# Design review: an antibody Fv against a DUF3253 domain protein

## The starting design and how it sat

The target was a DUF3253 domain-containing protein from Alphaproteobacteria, and the binder was an antibody Fv. All structures and effects on binding described here came from a prediction model, with none measured in a laboratory.

Target sequence: MEEKNEKSLDPIAEIILQTLERKVSVAPAEIARSLGEARRKAAEKPDAWRRFMNPVKQQMLFLAREGKIEIVRKGEVVDPEDFRGVVRMRLKVAD

Starting design: VH: EVQLQQSGPELVQPGASVKISCKTSGYNFTKQDVHWVKQSHGKSLEWIGGIYPRDDKTSYKQSFKDKATLTVDKSSSTAYMELNSLTSEDSAVYYCATGSFEYWGQGTLVTVSA VL: DILLTQSPAILSVSPGERVSFSCRASQSVGINLHWFQQRINGSPRLLIEYASILQSGIPSRFSGSGSGTDFTLTINSVESEDIADYYCQQQDYYPLTFGSGTKLEIK

The two are predicted to dock like this:
């Protein structure tokens, strides 16, 4: 039986995973701010990085559903399908 | 109400081992890390390591990798730390804490007699 | 390992005074810097998480500020119950590390 190679990850998902190789955890806003700084145009407002919040959150949910990360709120791992409030991401250890 | 209740004080001989328990209640034990912290008399706090009860994943400060062993019993919502090959430098108060460090045990005094 | 340097080692102030505690990290920890109080014979108590978020049940006279490498805990008007040791902690990188602490004394 021939297994198909995994699809390539979205660049934001790759950045999330690379960040978590170095850090204990990271908030979605930290990734969004990093993306905003790297792509900042001279005329943009200081909060233009916020446009990356939804793409980052979508990749967070994707990675959590794939079992690659956990979403944590106030120290507790939460259900990616049912959570509210400010959260952080951390790596989930595979078997 | 979240509680972390640690086992009582230990007076032990050099070279022995001790196993400290941290019984938790009032939160979902399998969804948070349990951290262990050492405090020698008159000194700062030192992180030993942590364990995630759901999958037994551990992290250790390098200096404790050969000294401490972290385990959990999910059925009793209890975390354990075993300290081996005890010396006088291991005499301290040892704390457990929740993954957010919001809740701490009362501490366990370990005294290694000369 | 990230070294957290707290200064001064001892603060001695009168009731009602404003006091500030300094914590400096050997490398940036972003806002992943937390403050704890430990009274004599007590366990550490979380005061501030993520540099500036006051924990539930902590008096509003406590506040935190800073990011990167320089952080400050402030008590706006010290009360006698604030006699304790104060520690900063970073959670950005393994191993998690604590500062050396600052002892608050009331004259």
């Amino acid at each position: 039986m021939e297994e198909k190679n995994e699809k390539s990850l979205d660049p934001i998902a790759e950045i999330i995973l690379q960040t978590l190789e170095r850090k204990v955890s990271v908030a979605p806003a930290e990734i969004a701010r990093s993306l905003g700084e790297a792509r900042r145009k001279a005329a943009e407002k200081p909060d233009a990085w916020r446009r990356f919040m939804n793409p980052v959150k979508q990749q967070m949910l994707f990675l959590a559903r794939e079992g690659k990360i956990e979403i944590v709120r106030k120290g507790e791992v939460v259900d990616p399908e049912d959570f509210r409030g400010v959260v952080r991401m951390r790596l989930k250890v595979a078997d | 109400e979240v509680q972390l209740q640690q086992s009582g004080p230990e007076l032990v001989q050099p070279g022995a081992s001790v196993k400290i328990s941290c019984k938790t209640s009032g939160y979902n034990f399998t969804k948070q890390d349990v951290h262990w912290v050492k405090q020698s008399h008159g000194k700062s706090l030192e992180w030993i390591g942590g364990i995630y009860p759901r999958d037994d994943k551990t992290s250790y400060k390098q200096s404790f990798k050969d000294k401490a062993t972290l385990t959990v019993d999910k059925s009793s919502s209890t975390a354990y730390m075993e300290l081996n090959s005890l010396t006088s430098e291991d005499s301290a108060v040892y704390y457990c804490a929740t993954g957010s460090f919001e809740y701490w045990g009362q501490g366990t005094l370990v005294t290694v007699s000369a | 390992d990230i070294l957290l340097t707290q200064s001064p080692a001892i603060l001695s102030v009168s009731p009602g005074e404003r006091v500030s505690f300094s914590c400096r990290a050997s490398q940036s920890v972003g806002i992943n810097l937390h403050w704890f109080q430990q009274r004599i014979n007590g366990s550490p108590r979380l005061l501030i998480e993520y540099a500036s978020i006051l924990q539930s049940g902590i008096p509003s006279r406590f506040s935190g500020s800073g990011s990167g490498t320089d952080f400050t805990l402030t008590i706006n008007s010290v009360e006698s119950e604030d006699i304790a040791d104060y520690y900063c902690q970073q959670q950005d990188y393994y191993p998690l590390t604590f500062g050396s602490g600052t002892k608050l004394e009331i004259k």

Binder residues carry H: for the heavy chain or L: for the light chain and are numbered sequentially along each. Residues without a prefix belong to the target.

CDR-H1 lay along a target loop, with H:Lys31 and H:Gln32 against Glu76, while H:Asp33 formed a salt bridge with Arg90. In CDR-H2, H:Tyr52 rested on Val77, H:Lys57 rested on Val93, and H:Arg54 sat near the like-charged Lys92. CDR-L3 covered Arg22 to Val24 through L:Asp92, L:Tyr93 and L:Tyr94. L:Tyr50 leaned on Arg88, and the framework residue L:Glu49 paired with Lys74. This design was the first lead, and each mutant was built on and compared with the current lead.

## The light chain beside Arg88

For the binder in complex with the target, L:Asn32→Gln in CDR-L1 was predicted to be a strongly affinity-reducing change. The asparagine had only grazed Ser25 and Arg88, yet with glutamine the model could not place the binder confidently. Such light contacts do not explain the loss, although the longer side chain may have lacked room.

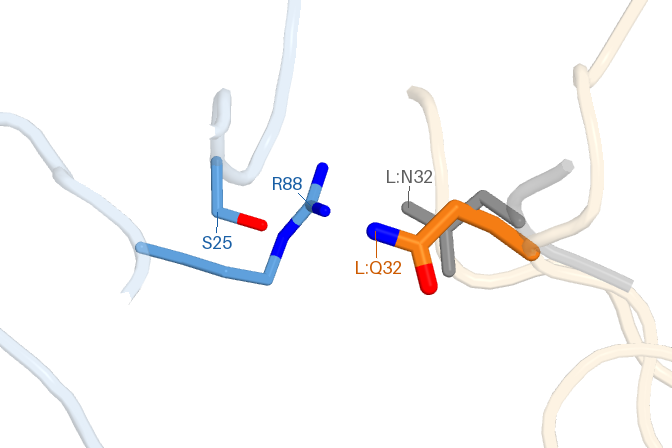
L:Asn32→Gln near Ser25 and Arg88, with the old side chain in gray, the new one in orange and target residues in blue. These views use one predicted model apiece and draw its polar contacts as dashes; some don't hold up in repeat predictions, and the text doesn't count them.

According to the prediction, the L:Tyr50→Leu mutant in CDR-L2 bound the target worse than the current lead. Tyrosine had lain against Arg88, whereas leucine made no lasting contact with the target. An aromatic ring offers arginine a broad, flat face, which the shorter, branched leucine probably could not replace.

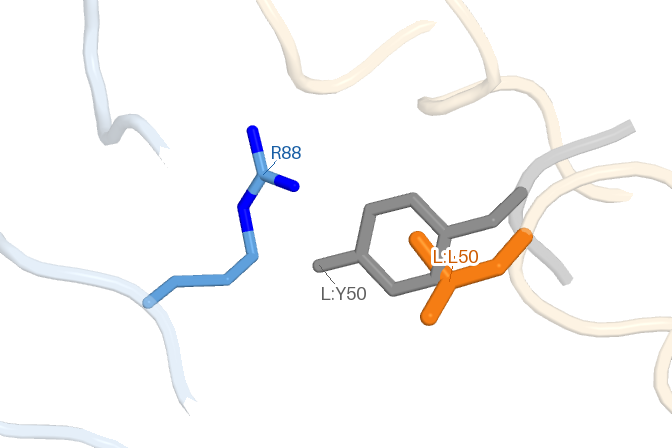
L:Tyr50→Leu with Arg88 of the target.

## CDR-H1 and the Glu76 loop

The H:Lys31→Ala form of the binder was predicted to grip the target far less tightly. Lysine had lain against Glu76 while its backbone hydrogen-bonded to that of Val77, and the alanine mutant had no reliable binding pose. Alanine can still make backbone bonds, so the likelier loss was the long, positive side chain beside an acidic residue.

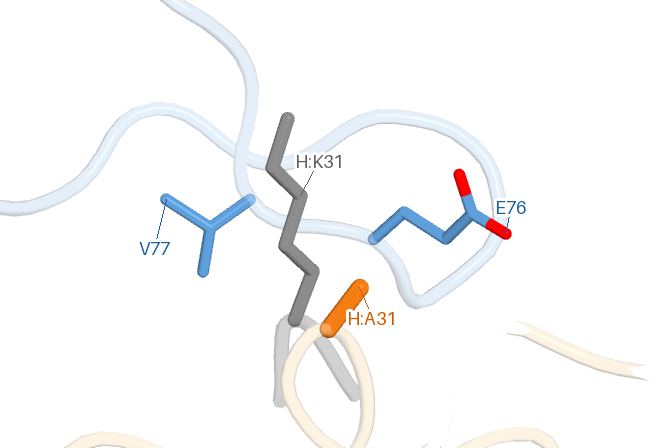
H:Lys31→Ala with Glu76 and Val77.

Next door, H:Gln32→Arg was an affinity-enhancing replacement in the model. Glutamine had rested on Gly75 and Glu76. Arginine gave up the glycine contact but stayed against Glu76 and formed a salt bridge with it, the probable source of the gain. The mutant improved even though H:Asp55 now lay near the like-charged Glu70. It became the current lead, carrying H:Arg32 forward.

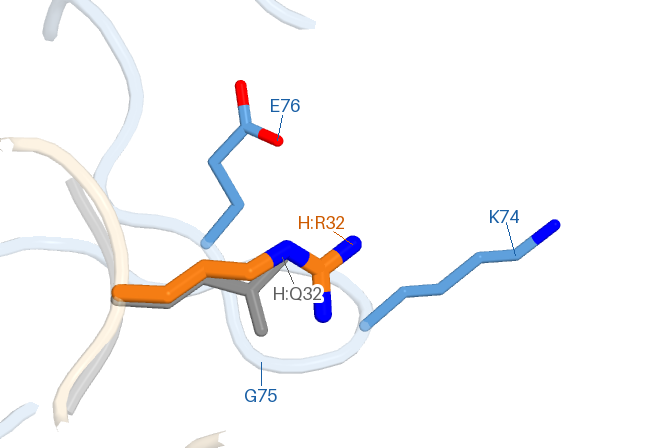
H:Gln32→Arg beside Lys74, Gly75 and Glu76.

## Contacts across both chains

The mutant combining H:Ser100→Ala with L:Tyr50→Trp was predicted to bind worse than the current lead. In CDR-H3, serine had brushed Lys74 and Gly75, and alanine brushed only Gly75. Tryptophan lay against Arg88 as tyrosine had. Either the missing serine hydroxyl or the bulkier ring could have been responsible, but keeping an aromatic contact with Arg88 was not enough to preserve the result.

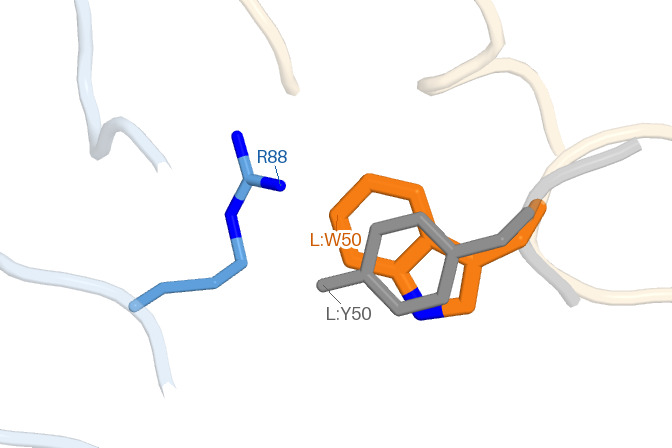
L:Tyr50→Trp with Arg88.

With H:Lys57→Phe and L:Asp92→Met together, the modelled grip on the target was much looser. The lysine had touched Val93, and the aspartate had made a salt bridge with Lys23 and a backbone hydrogen bond with Val24. No trustworthy pose emerged for the mutant. Both replacements put hydrophobic groups in charged surroundings, and methionine cannot form the bridge, but their separate costs remained unknown.

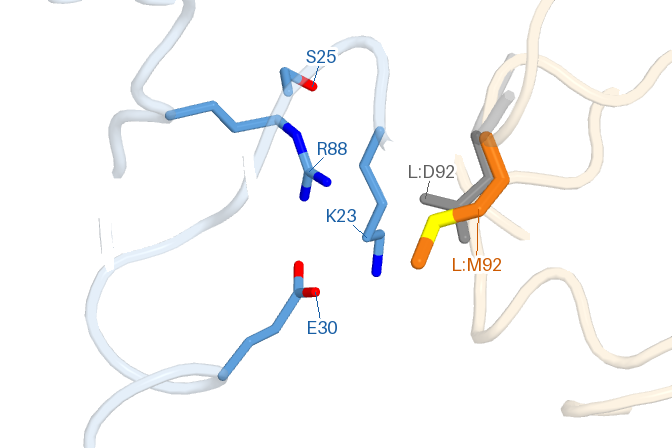
L:Asp92→Met laid onto the earlier design's pose, with Lys23, Ser25, Glu30 and Arg88.

H:Lys31→Arg was computed to be an affinity-neutral change. Arginine kept the contact with Glu76 and the backbone bond with Val77, and added a hydrogen bond to the Val77 backbone. Elsewhere, L:Asp92 settled against Lys23. These additions brought no clear benefit, so lysine stayed. Taken with the alanine mutant, this suggested that either long, basic side chain could serve here.

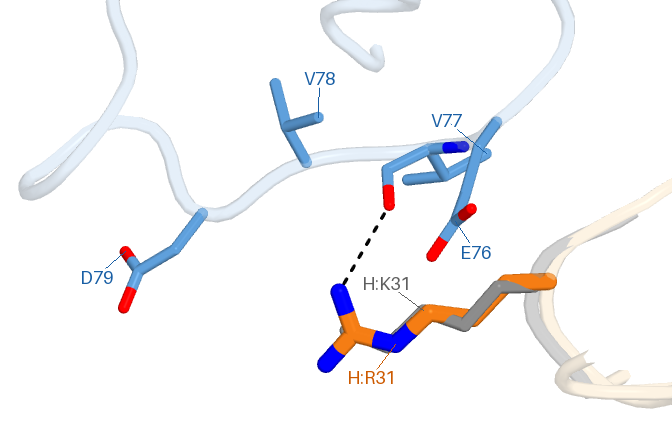
H:Lys31→Arg beside Glu76, Val77, Val78 and Asp79.

According to the prediction, the mutant pairing H:Lys57→Arg with L:Asp92→Glu bound better than the current lead. Where lysine had touched only Val93, arginine lay against Lys92 as well and formed a salt bridge with Glu70. Glutamate retained the Lys23 bridge and the Val24 backbone bond, and also packed against Lys23.

Each new side chain came near a like charge, the arginine near Arg90 and the glutamate near Glu30. Longer reach with unchanged charge plausibly outweighed those repulsions, though the gain could not be assigned to either replacement alone. Both were carried forward in the new lead.

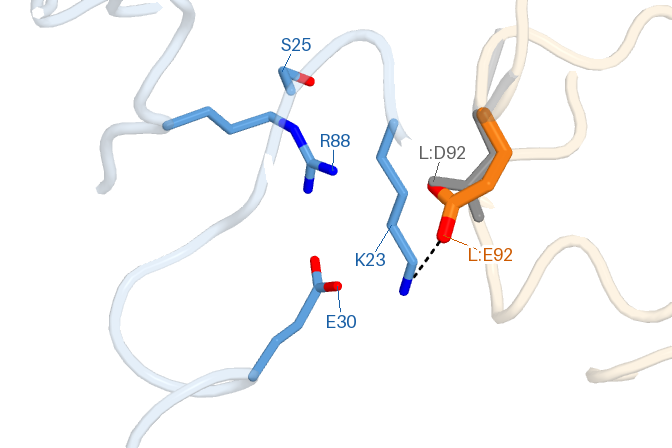
L:Asp92→Glu among Lys23, Ser25, Glu30 and Arg88.

## CDR-H1 and the third loops

The form carrying H:Arg32→Leu and H:Glu102→Asp was expected to hold the target far less tightly. Arginine had supplied packing and a salt bridge at Glu76, while H:Glu102 in CDR-H3 had no persistent target contact. The model found no convincing pose for the pair. Losing the bridge was the more obvious explanation, but an indirect effect through CDR-H3 could not be excluded.

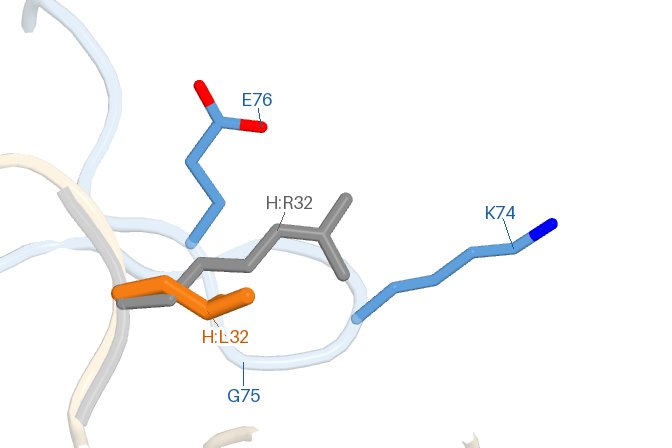
H:Arg32→Leu near Lys74, Gly75 and Glu76.

Combining H:Arg32→Asn with L:Tyr94→Asn sharply reduced the predicted affinity. The arginine had paired with Glu76 and the tyrosine had rested on Val24, and the mutant could not be positioned with confidence. Asparagine is short and uncharged, so it removed a charge at one site and a ring at the other. This mutant alone could not show which mattered.

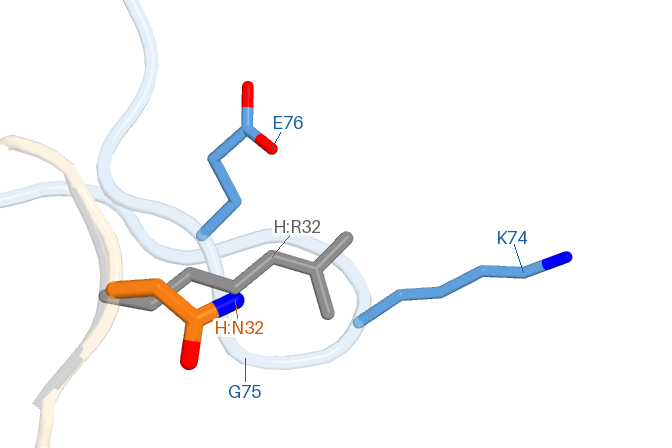
H:Arg32→Asn laid onto the earlier design's pose, with Lys74, Gly75 and Glu76.

On its own, L:Tyr94→Asn was predicted to bind about as well as the current lead. Asparagine rested on Val24 just as tyrosine had, suggesting that this contact did not need a ring. That pointed to H:Arg32→Asn as the main problem in the preceding pair. With nothing gained, the lead kept its tyrosine.

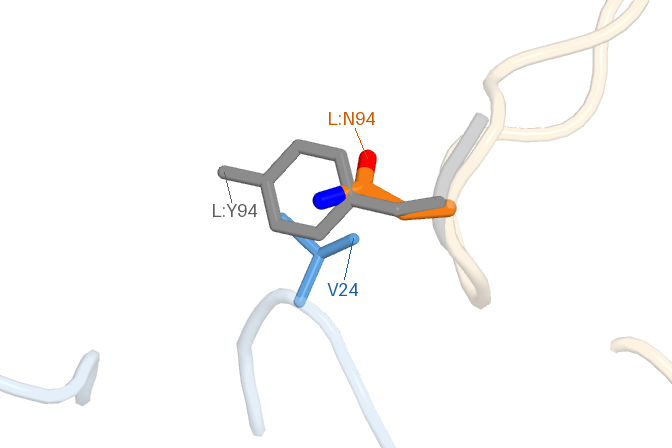
L:Tyr94→Asn with Val24.

The binder with H:Arg32→Leu alone had a far weaker grip in the model. Leucine lay against Gly75 and Glu76, much as the original glutamine had, but lost arginine's salt bridge. Contact with the loop was evidently insufficient, and the comparison supported a positive charge facing Glu76. This replacement could also account for much of the earlier loss alongside H:Glu102→Asp.

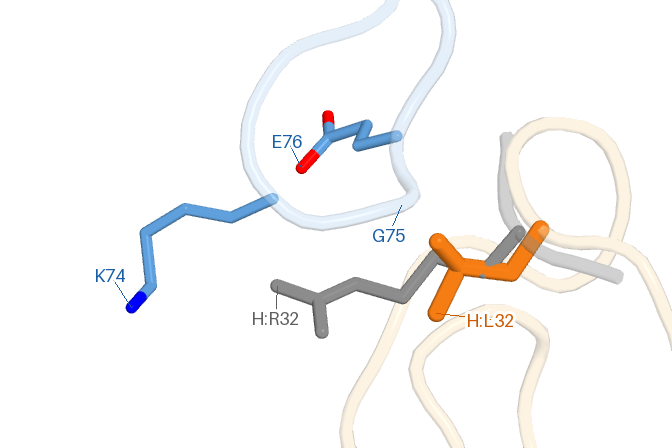
The single replacement H:Arg32→Leu beside Lys74, Gly75 and Glu76.

## The charged contacts at Arg90, Lys23 and Glu76

H:Asp33→Ser in CDR-H1 was predicted to lower affinity severely. Aspartate had formed a salt bridge with Arg90, and with serine the model no longer settled on a dependable pose. Serine can hydrogen-bond but is shorter and uncharged, so the position probably needed the carboxylate.

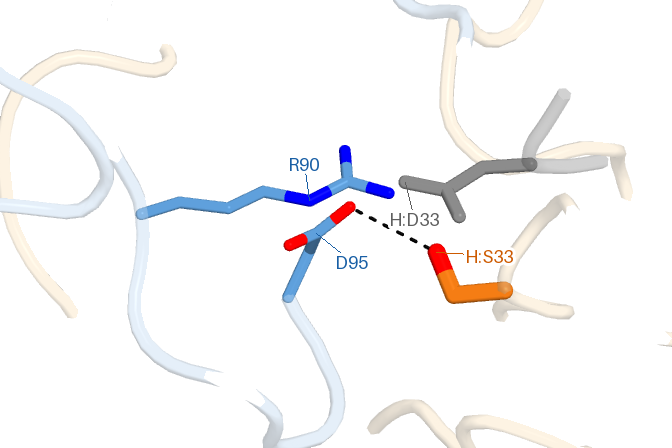
H:Asp33→Ser with Arg90 and Asp95.

The mutant with H:Asp33→Gln and H:Thr58→Asn bound far worse than the current lead, according to the prediction. Glutamine removed the charge that had paired with Arg90, while the threonine in CDR-H2 had only skimmed Asp95. The resulting pose was too uncertain to read contacts from. The outcome agreed with a need for an acid at H:33, although the second replacement may have contributed.

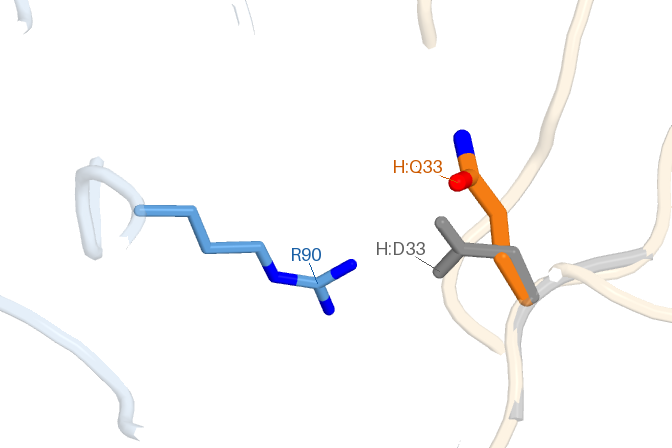
H:Asp33→Gln laid onto the earlier design's pose, with Arg90.

The form with H:Arg32→Leu and the reversion L:Glu92→Asp was modelled as gripping much less tightly. The lead's arginine had bridged to Glu76, and its glutamate had engaged Lys23 and the Val24 backbone. No credible pose remained. Because leucine had already caused a large loss by itself, this mutant said little about aspartate versus glutamate.

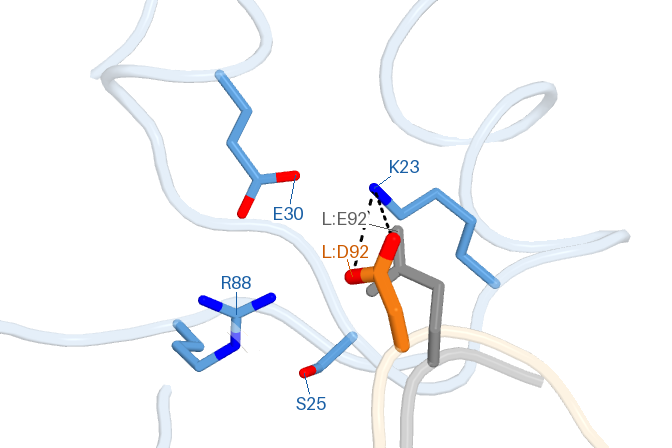
L:Glu92→Asp among Lys23, Ser25, Glu30 and Arg88.

Together, H:Arg32→Glu and H:Tyr52→Gly made a strongly affinity-reducing change in the prediction. The first put a negative charge where arginine had paired with Glu76, and the second removed the ring that had covered Val77. The model could not dock the mutant reliably. Repulsion and lost packing were both plausible causes, and the role of H:Tyr52 was not isolated.

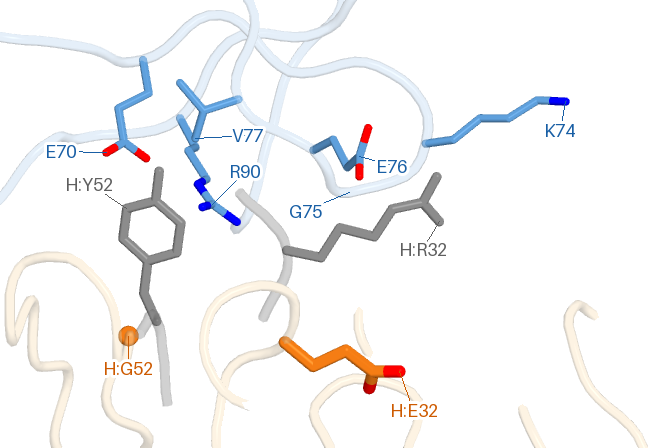
H:Arg32→Glu and H:Tyr52→Gly with Glu70, Lys74, Gly75, Glu76, Val77 and Arg90.

## CDR-H2 and CDR-L1

The mutant joining the reversion H:Lys57 in place of arginine, H:Arg57→Lys, with L:Asn32→Phe was predicted to bind far worse than the current lead. Arginine had bridged to Glu70 and lain against Lys92 and Val93, while asparagine had only lightly touched Ser25 and Arg88. The mutant's pose was unresolved. Lysine had been compatible with earlier leads, and glutamine at L:32 had already fared badly, so crowding by phenylalanine was a reasonable suspicion. Loss of the Glu70 bridge may also have counted.

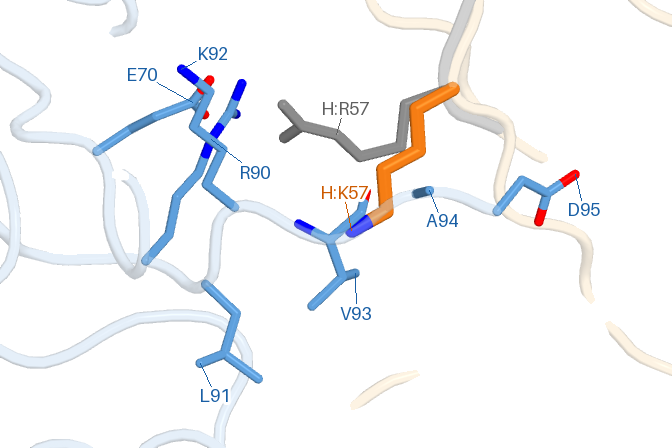
H:Arg57→Lys laid onto the earlier design's pose, with Glu70 and the stretch from Arg90 to Asp95.

## The resulting design

The best design carried H:Gln32→Arg, H:Lys57→Arg and L:Asp92→Glu. It was predicted to bind far better than the starting design, with a confidently modelled interface.

Final design: VH: EVQLQQSGPELVQPGASVKISCKTSGYNFTKRDVHWVKQSHGKSLEWIGGIYPRDDRTSYKQSFKDKATLTVDKSSSTAYMELNSLTSEDSAVYYCATGSFEYWGQGTLVTVSA VL: DILLTQSPAILSVSPGERVSFSCRASQSVGINLHWFQQRINGSPRLLIEYASILQSGIPSRFSGSGSGTDFTLTINSVESEDIADYYCQQQEYYPLTFGSGTKLEIK

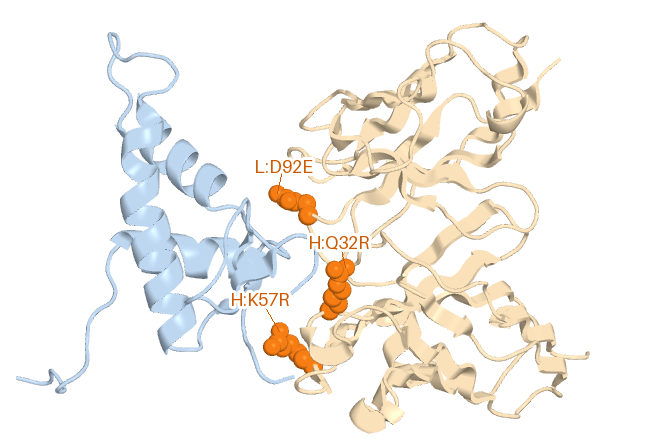
The whole final complex, with the target in pale blue, the binder in pale orange and the side chains that differ from the start as orange spheres.

## What this target wants from a binder

The predictions favored charges matched to individual target residues. The clearest support was in CDR-H1: lysine or arginine at H:31 beside Glu76, arginine at H:32 bridging to Glu76, and aspartate at H:33 facing Arg90. They also favored arginine at H:57 reaching Glu70 together with glutamate at L:92 engaging Lys23, a benefit established only for the pair.

Around those charges, the model preferred tyrosine to leucine at L:50 against Arg88, and the native asparagine at L:32. H:Tyr52 on Val77 and L:Tyr93 on Arg22 and Lys23 remained part of the interface, though neither was changed alone. L:94 accepted either tyrosine or asparagine against Val24.

The predictions argued against removing or reversing the CDR-H1 charges, making H:57 and L:92 hydrophobic together, and enlarging L:32. Nearby like charges were tolerated in the mutants that gained a salt bridge, whereas an extra hydrogen bond at H:31 did not improve predicted binding.